The target is a MarR family winged helix-turn-helix transcriptional regulator from Bacillales.

Target sequence: MNPFDKYISTLLNQANTKIHTAVKNKIAPYQLAPEQSLILFVLRLEDGLTQKEIGELLGKDKANIARMAANLEEKGFIRREQDPESRRNLKLYLTPTGSKVYEEAYSVFEEYDALISNRLTPEELKQLKILLLKLMDF

Starting nanobody, numbered sequentially along the chain: QVQLVESGGGLVQAEGSLRLSCLVSGDTIGFLLMGWYRQAPGKQREFVARINWGGTIRYADSVRGRFTISKDNSKKTLYLQMGSLQPEDTAVYYCRLISYNAYWGQGTQVTVSS

This is the structural model for those sequences.
Amino acid sequence: MNPFDKYISTLLNQANTKIHTAVKNKIAPYQLAPEQSLILFVLRLEDGLTQKEIGELLGKDKANIARMAANLEEKGFIRREQDPESRRNLKLYLTPTGSKVYEEAYSVFEEYDALISNRLTPEELKQLKILLLKLMDF
Amino acid sequence: QVQLVESGGGLVQAEGSLRLSCLVSGDTIGFLLMGWYRQAPGKQREFVARINWGGTIRYADSVRGRFTISKDNSKKTLYLQMGSLQPEDTAVYYCRLISYNAYWGQGTQVTVSS
């Protein structure tokens, strides 16, 4: 038995690292890191979110989101506007270029997610999602 | 597949109250955002309130202090308690859920008479 298999926290960490590395490698040609692609994902569904709101959604602090947003803006994938109600808070918007890049990267992400999911039955996948959400609710 | 069904709209006098409900059916385990939007006649749909999966709540400034968003996971229902209603709150109110995809409900009419 691998000693890391004894502890659920270690197993989760190992699984995350393997998945993150694989996704990073597959989407690198699109000039996106995995966390940056999550910003584009959220904006594609709900444009005009603030950096603070995106940080809350992704479990990242506002400074981390600001750094990633600046990088995405420099690449032309998003634009940022001053929130008229808060000078210290920026609203993020997906550009046409960013939308196109996301769509291309999304197809790669979908393909990889299907490979992972096919290792499990539909019932196992449903139960895994439930259990992961329980673990995140502390 | 996710379906959203709003209820609780109607006609109410100014300063009155209403509670909107949004029953969510289907797989909602991985939602990112749930919220309420509204669309007044001749205007664009606008944000009212949202709650994210971590429990953080945000309100539009126009409704802050008068409206309260909440959810009951056991009933798979999102609520909007609307108090101190004014004619400007007259709109079709839509439930929205963002998970893997974005979903809208059919909307429920709220009419506030003076």

All structures and outcomes here are computed predictions, and none has been checked by experiment.

## Positions 30 and 50

G30Q/R50G gives a predicted loss against the starting design. Binder Arg50 in CDR2 originally forms a salt bridge with target Glu53, while Gly30 in CDR1 only grazes target Leu133. The mutant cannot be placed reliably on the target. Losing the charge pair is a plausible cause, but neither substitution is tested alone.

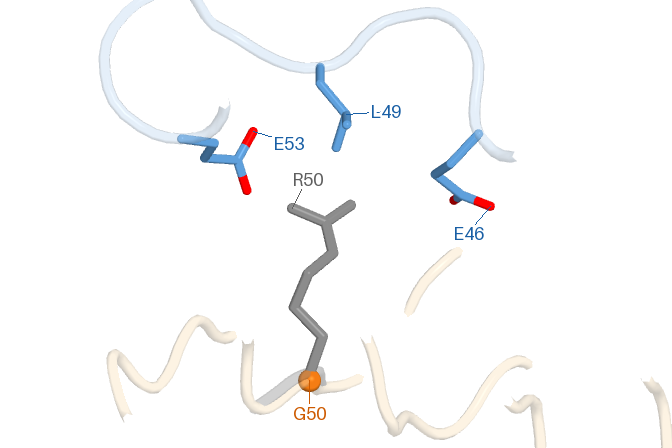
R50G laid onto the earlier pose near target Glu46, Leu49 and Glu53, with the old side chain gray, the new one orange and target residues blue. Here and below, any dashes link polar atoms that lie close in one sampled model; the discussion ignores those that don't recur across predictions.

## Positions 98 and 100

I98N/Y100N, in CDR3, leads to a predicted loss. Binder Ile98 rests against target Leu45 and Glu46, and Tyr100 brushes target Phe41 and Leu45. With asparagine at both positions, no dependable pose emerges. Small polar amides probably suit this largely hydrophobic patch poorly.

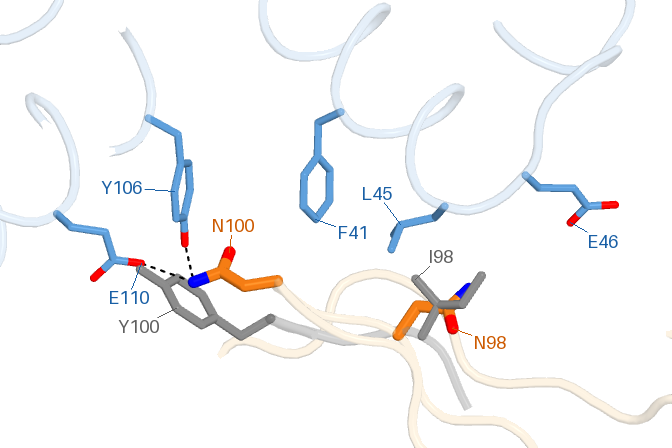
I98N/Y100N with target Phe41, Leu45, Glu46 and Tyr106.

## Positions 58 and 100

R58Y/Y100F leaves the prediction about the same. In CDR2, Tyr58 gives up the arginine's salt bridges to target Glu53 and Asp83, but still lies against Glu53 and hydrogen-bonds to target Glu56, which may compensate. Phe100 touches the target as lightly as tyrosine does. The starting design remains the best design so far.

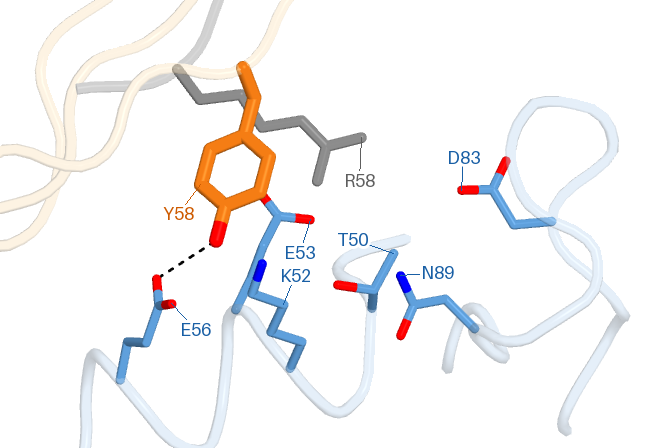
R58Y with target Glu53, Glu56 and Asp83.

## Positions 31, 53 and 98

F31V/W53R/I98V brings a predicted gain and becomes the best design so far. Binder residue 31 in CDR1 has no consistent contact before or after. In CDR2, Arg53 keeps the tryptophan's hydrogen bond to the backbone of target Leu57 but loses its packing with Met136. Val98 retains target Leu45 and releases Glu46.

Elsewhere, binder Arg58 picks up target Thr50, while binder Leu33 and Thr56 stop packing against target Leu57 and Glu56, respectively. Extra positive charge may suit this acidic surface, but the contacts do not clearly explain the gain or single out a substitution.

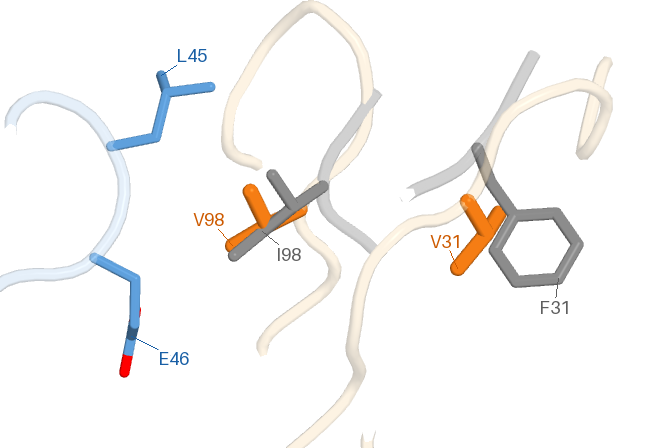
I98V and F31V, with target Leu45 and Glu46.

## Positions 29 and 33

I29F/L33I, in CDR1, makes no appreciable predicted difference and is not kept. Phe29 holds target Leu133 but loses the isoleucine's contact with Ile130. Ile33 adds target Leu49 and Leu57 to the existing contact with Glu46, while binder Arg58 leaves target Thr50. These shifts in packing may cancel out.

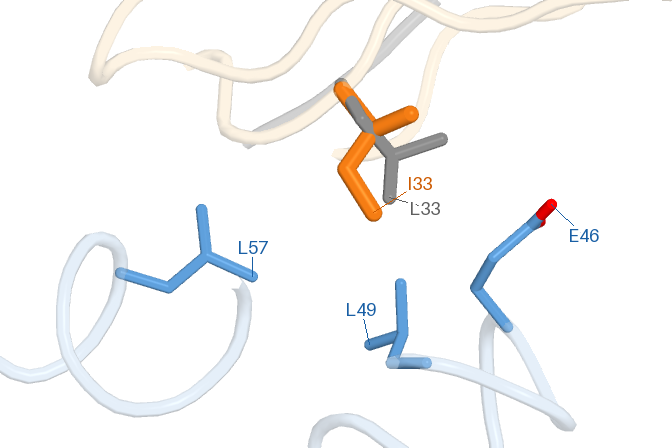
L33I with target Glu46, Leu49 and Leu57.

## Position 58

R58S is predicted to be neutral, so arginine stays. Binder Arg58 lies against target Thr50 and Glu53 and pairs with Asp83, whereas serine simply hydrogen-bonds to Glu53. Meanwhile, binder Arg50 gains a salt bridge to target Glu46, and framework Asp61 no longer sits near the like-charged target Glu85. The Asp83 bridge appears dispensable.

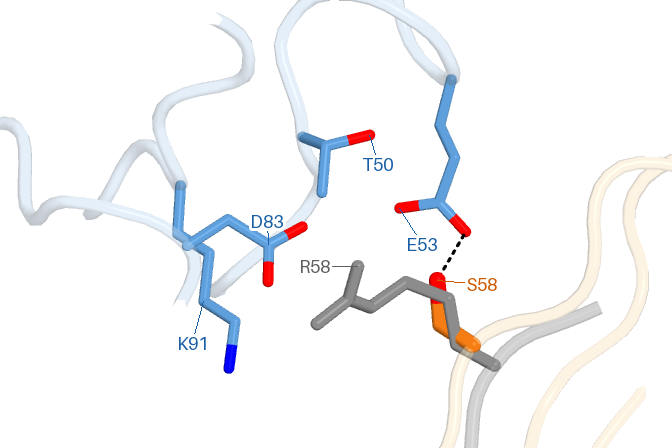
R58S with target Thr50, Glu53 and Asp83.

## Positions 50 and 56

R50F/T56K, in CDR2, causes a large predicted loss. In the best design so far, binder Arg50 pairs with target Glu53, lies along Leu49 and hydrogen-bonds to the Gly48 backbone. Binder Thr56 hydrogen-bonds to target Glu56. The mutant's placement is uncertain. Phenylalanine cannot reproduce the arginine's polar bonds, which is a likely cause, though Lys56 may contribute.

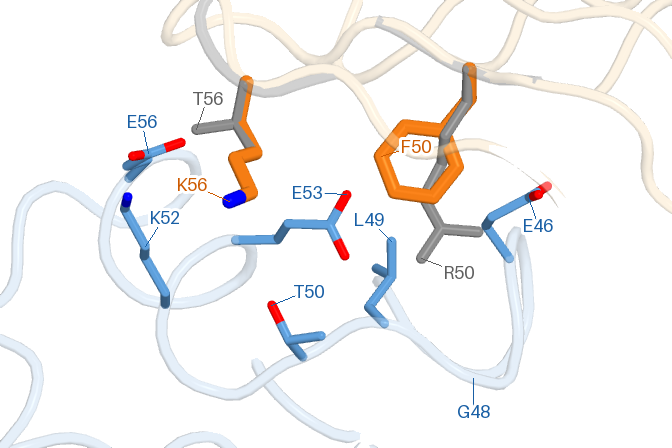
R50F/T56K laid onto the earlier pose near target Gly48, Leu49, Glu53 and Glu56.

## Positions 33 and 52

With L33R/N52K, the predicted loss is large. Binder Leu33 had rested against target Glu46, and Asn52 in CDR2 had hydrogen-bonded to target Glu56. The mutant has no reliable pose. Although the glutamates might seem to invite positive charges, long charged side chains may fit badly beside target Leu49 and Leu57.

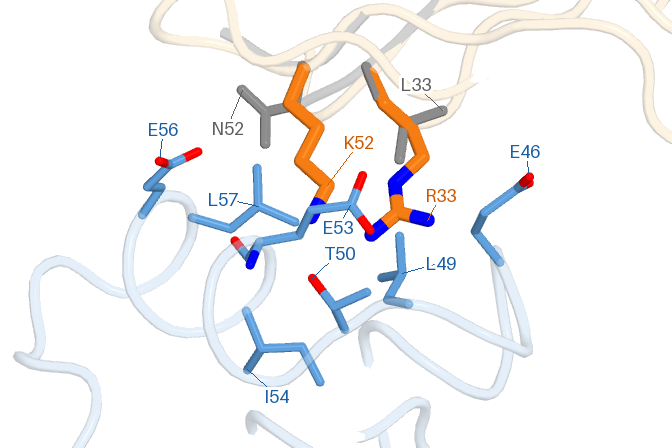
L33R/N52K laid onto the earlier pose near target Glu46, Leu49, Glu56 and Leu57.

## Positions 32 and 52

L32F/N52E results in a predicted loss. In CDR1, Phe32 extends the leucine's contact with target Leu57 to Val42 and Leu45. Glu52, however, trades the hydrogen bond to target Glu56 for a place against Glu53, close to both negative charges. Binder Arg50 and Arg58 also lose packing with target Leu49 and Thr50, respectively. Repulsion probably outweighs any benefit from the ring.

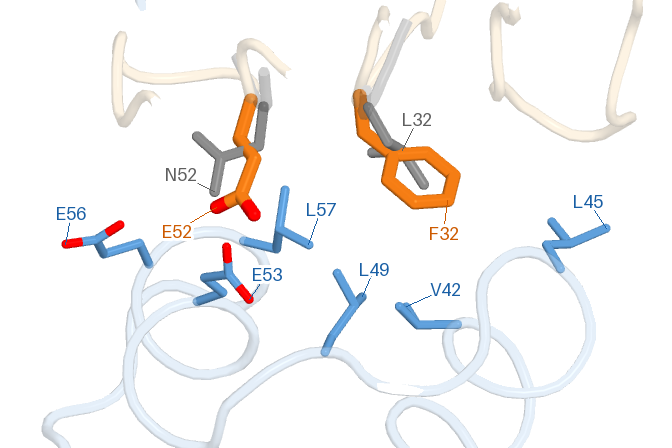
L32F/N52E with target Val42, Leu45, Glu53, Glu56 and Leu57.

## Position 52

N52L yields a predicted gain and is carried forward. In place of the asparagine's hydrogen bond to target Glu56, leucine nestles against Glu53, Glu56 and Leu57. The backbones of binder Gly54 and Gly55 now hydrogen-bond to Glu56, and binder Arg50 gains a salt bridge to target Glu46.

The gain comes despite lost packing at binder Ile29, Leu32 and Arg58. Leucine seems to suit the site because it covers target Leu57 and the nonpolar stems of the glutamates, leaving their charged tips available to other partners.

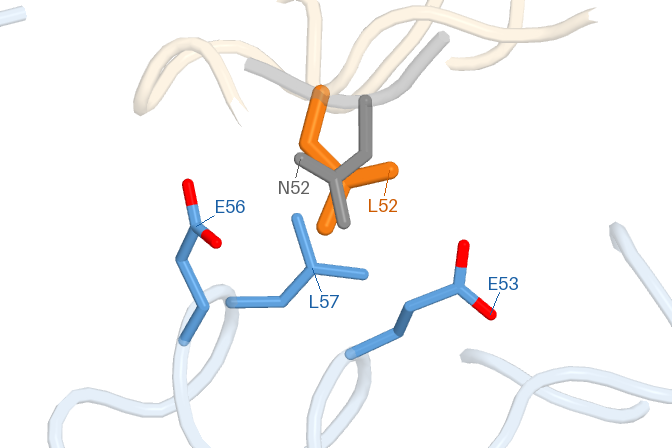
N52L with target Glu53, Glu56 and Leu57.

## Positions 30, 33 and 53

A predicted loss follows from G30N/L33V/R53M. Asn30, like glycine, only skims target Leu133. The shorter Val33 loses target Glu46 and hardly reaches Leu57. Met53 lies against Leu57 without the arginine's hydrogen bond to its backbone, and binder Ile29 loses target Ile130. Thinner packing and the missing bond could both matter.

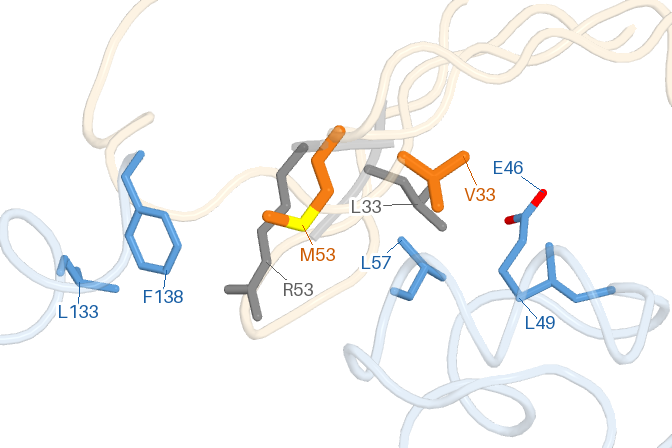
R53M and L33V with target Glu46, Leu49 and Leu57.

## Positions 58, 96 and 100

R58N/R96E/Y100R produces little predicted change and is set aside. Asn58 rests on target Glu53, dropping both the salt bridge to Asp83 and an unfavorable approach to Lys91. In CDR3, Glu96 replaces the arginine's salt bridge to target Glu46 and hydrogen bond to the Leu45 backbone with a like-charge pairing near Glu46. Arg100 remains peripheral, like the tyrosine. The contacts do not explain why reversing the charge at 96 is tolerated.

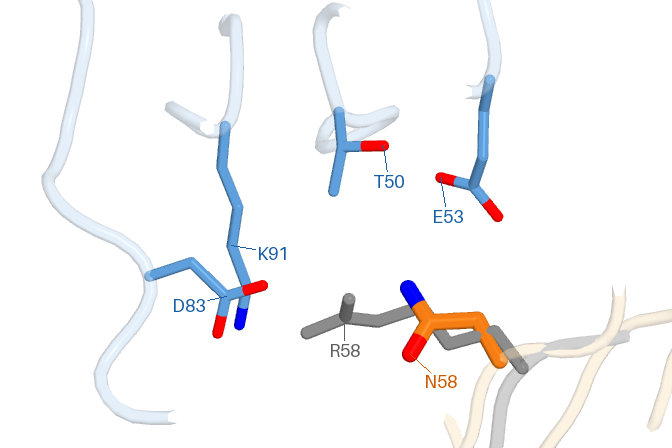
R58N with target Glu53, Asp83 and Lys91.

## Positions 54 and 96

G54K/R96K delivers a predicted gain, making it the best design so far. Lys96 preserves the arginine's bonds to target Glu46 and the Leu45 backbone. Lys54 in CDR2 only grazes target Glu56, and the backbone hydrogen bonds from binder positions 54 and 55 disappear. Binder Arg50 now packs against target Glu46, and Arg58 against Thr50 and Glu53. Closer packing or added positive charge may help, but the substitutions are not tested separately.

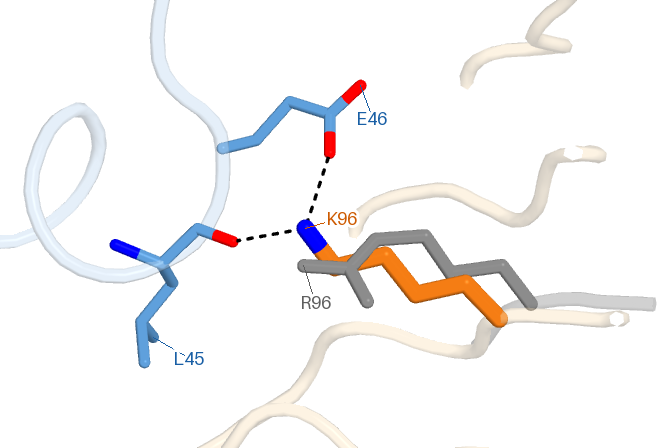
R96K with target Leu45 and Glu46.

## Positions 29 and 52

For I29F/L52F, the outcome is a predicted loss. Phe29 again keeps target Leu133 and loses Ile130. Phe52 retains target Glu53 and Leu57 but exchanges Glu56 for Leu49. Binder Arg50 loses its bonds to target Glu53 and the Gly48 backbone, and Arg58 leaves target Thr50. Since I29F appeared earlier in a neutral mutant, the likelier cause is the ring at 52 crowding Arg50.

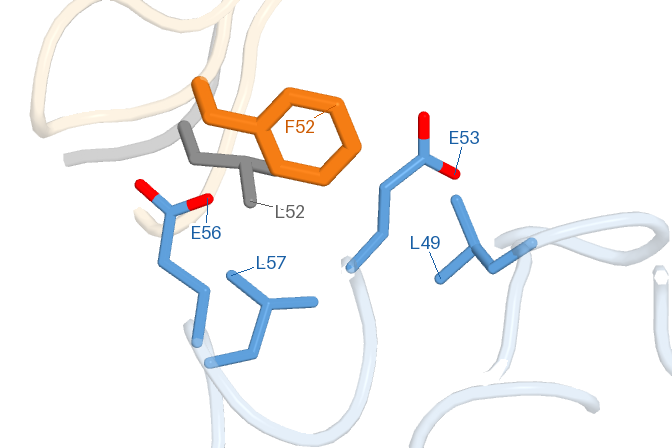
L52F with target Leu49, Glu53, Glu56 and Leu57.

## Position 54

K54H has essentially no predicted effect, and lysine is retained. Histidine makes similarly faint contact with target Glu56 and also brushes Asp137. Binder Thr56 takes over packing against Glu56 from Leu52. Position 54 apparently does not need a full positive charge.

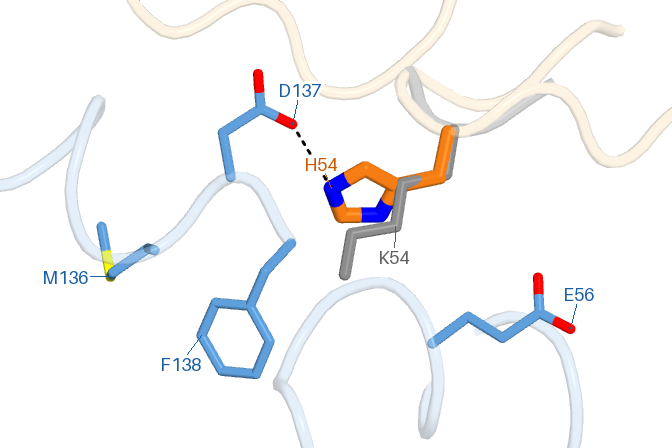
K54H with target Glu56 and Asp137.

## Position 58

The prediction holds about level with R58K, which is not adopted. Lysine keeps the salt bridge to target Asp83 and adds one to Glu85, but loses the arginine's packing against Thr50 and Glu53. The exchange looks even, consistent with this position's earlier tolerance.

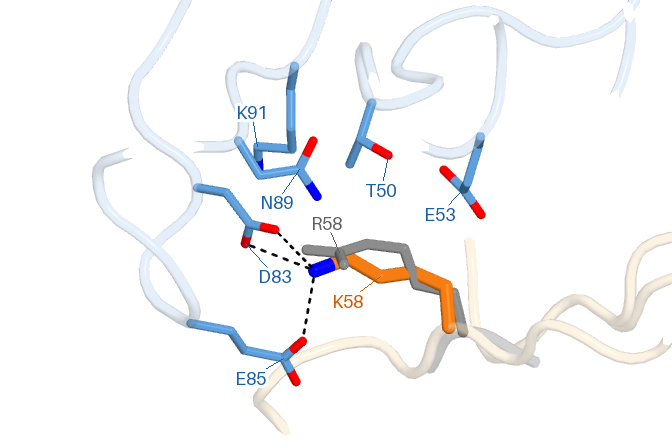
R58K with target Thr50, Glu53, Asp83 and Glu85.

## What the target favors

The best design overall carries F31V/N52L/W53R/G54K/R96K/I98V. It shows a large predicted gain over the start, with moderate confidence in the modelled interface.

Final sequence: QVQLVESGGGLVQAEGSLRLSCLVSGDTIGVLLMGWYRQAPGKQREFVARILRKGTIRYADSVRGRFTISKDNSKKTLYLQMGSLQPEDTAVYYCKLVSYNAYWGQGTQVTVSS

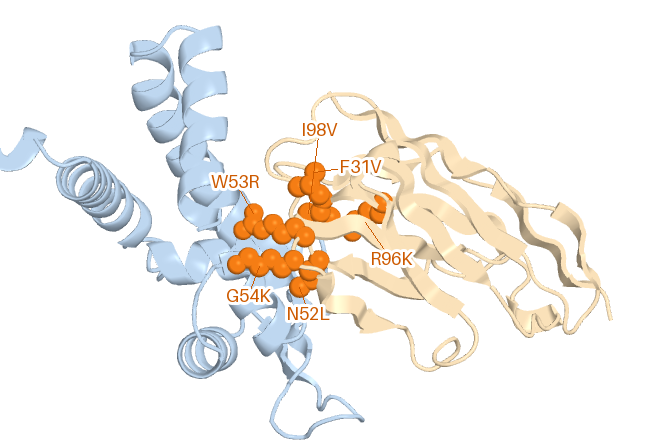
The final complex, with the target pale blue, the binder pale orange and side chains that differ from the start as orange spheres.

The predictions favor a binder that combines compact hydrophobic packing with well-placed positive charge around target Leu45 to Leu57. Arginine at binder position 50 pairs with target Glu46 and Glu53 and bonds to the Gly48 backbone, and both mutants that replace it fare worse. Leucine at 52, covering target Glu53, Glu56 and Leu57, is the only substitution shown to give a predicted gain alone.

Around these, the models favor leucine or isoleucine at binder position 33, a small hydrophobic residue at 98 against target Leu45, and a hydrogen-bond donor at 53 for the target's Leu57 backbone. Binder Lys96 and framework Tyr37 also engage target Glu46, although the need for a positive charge at 96 is unproven. Binder positions 54 and 58 are permissive, and extra salt bridges from 58 offer no predicted advantage.

On evidence from combined substitutions, the predictions argue against removing binder Arg50, placing a charge or an aromatic ring at 52, using arginine or valine at 33, and putting asparagine at both 98 and 100.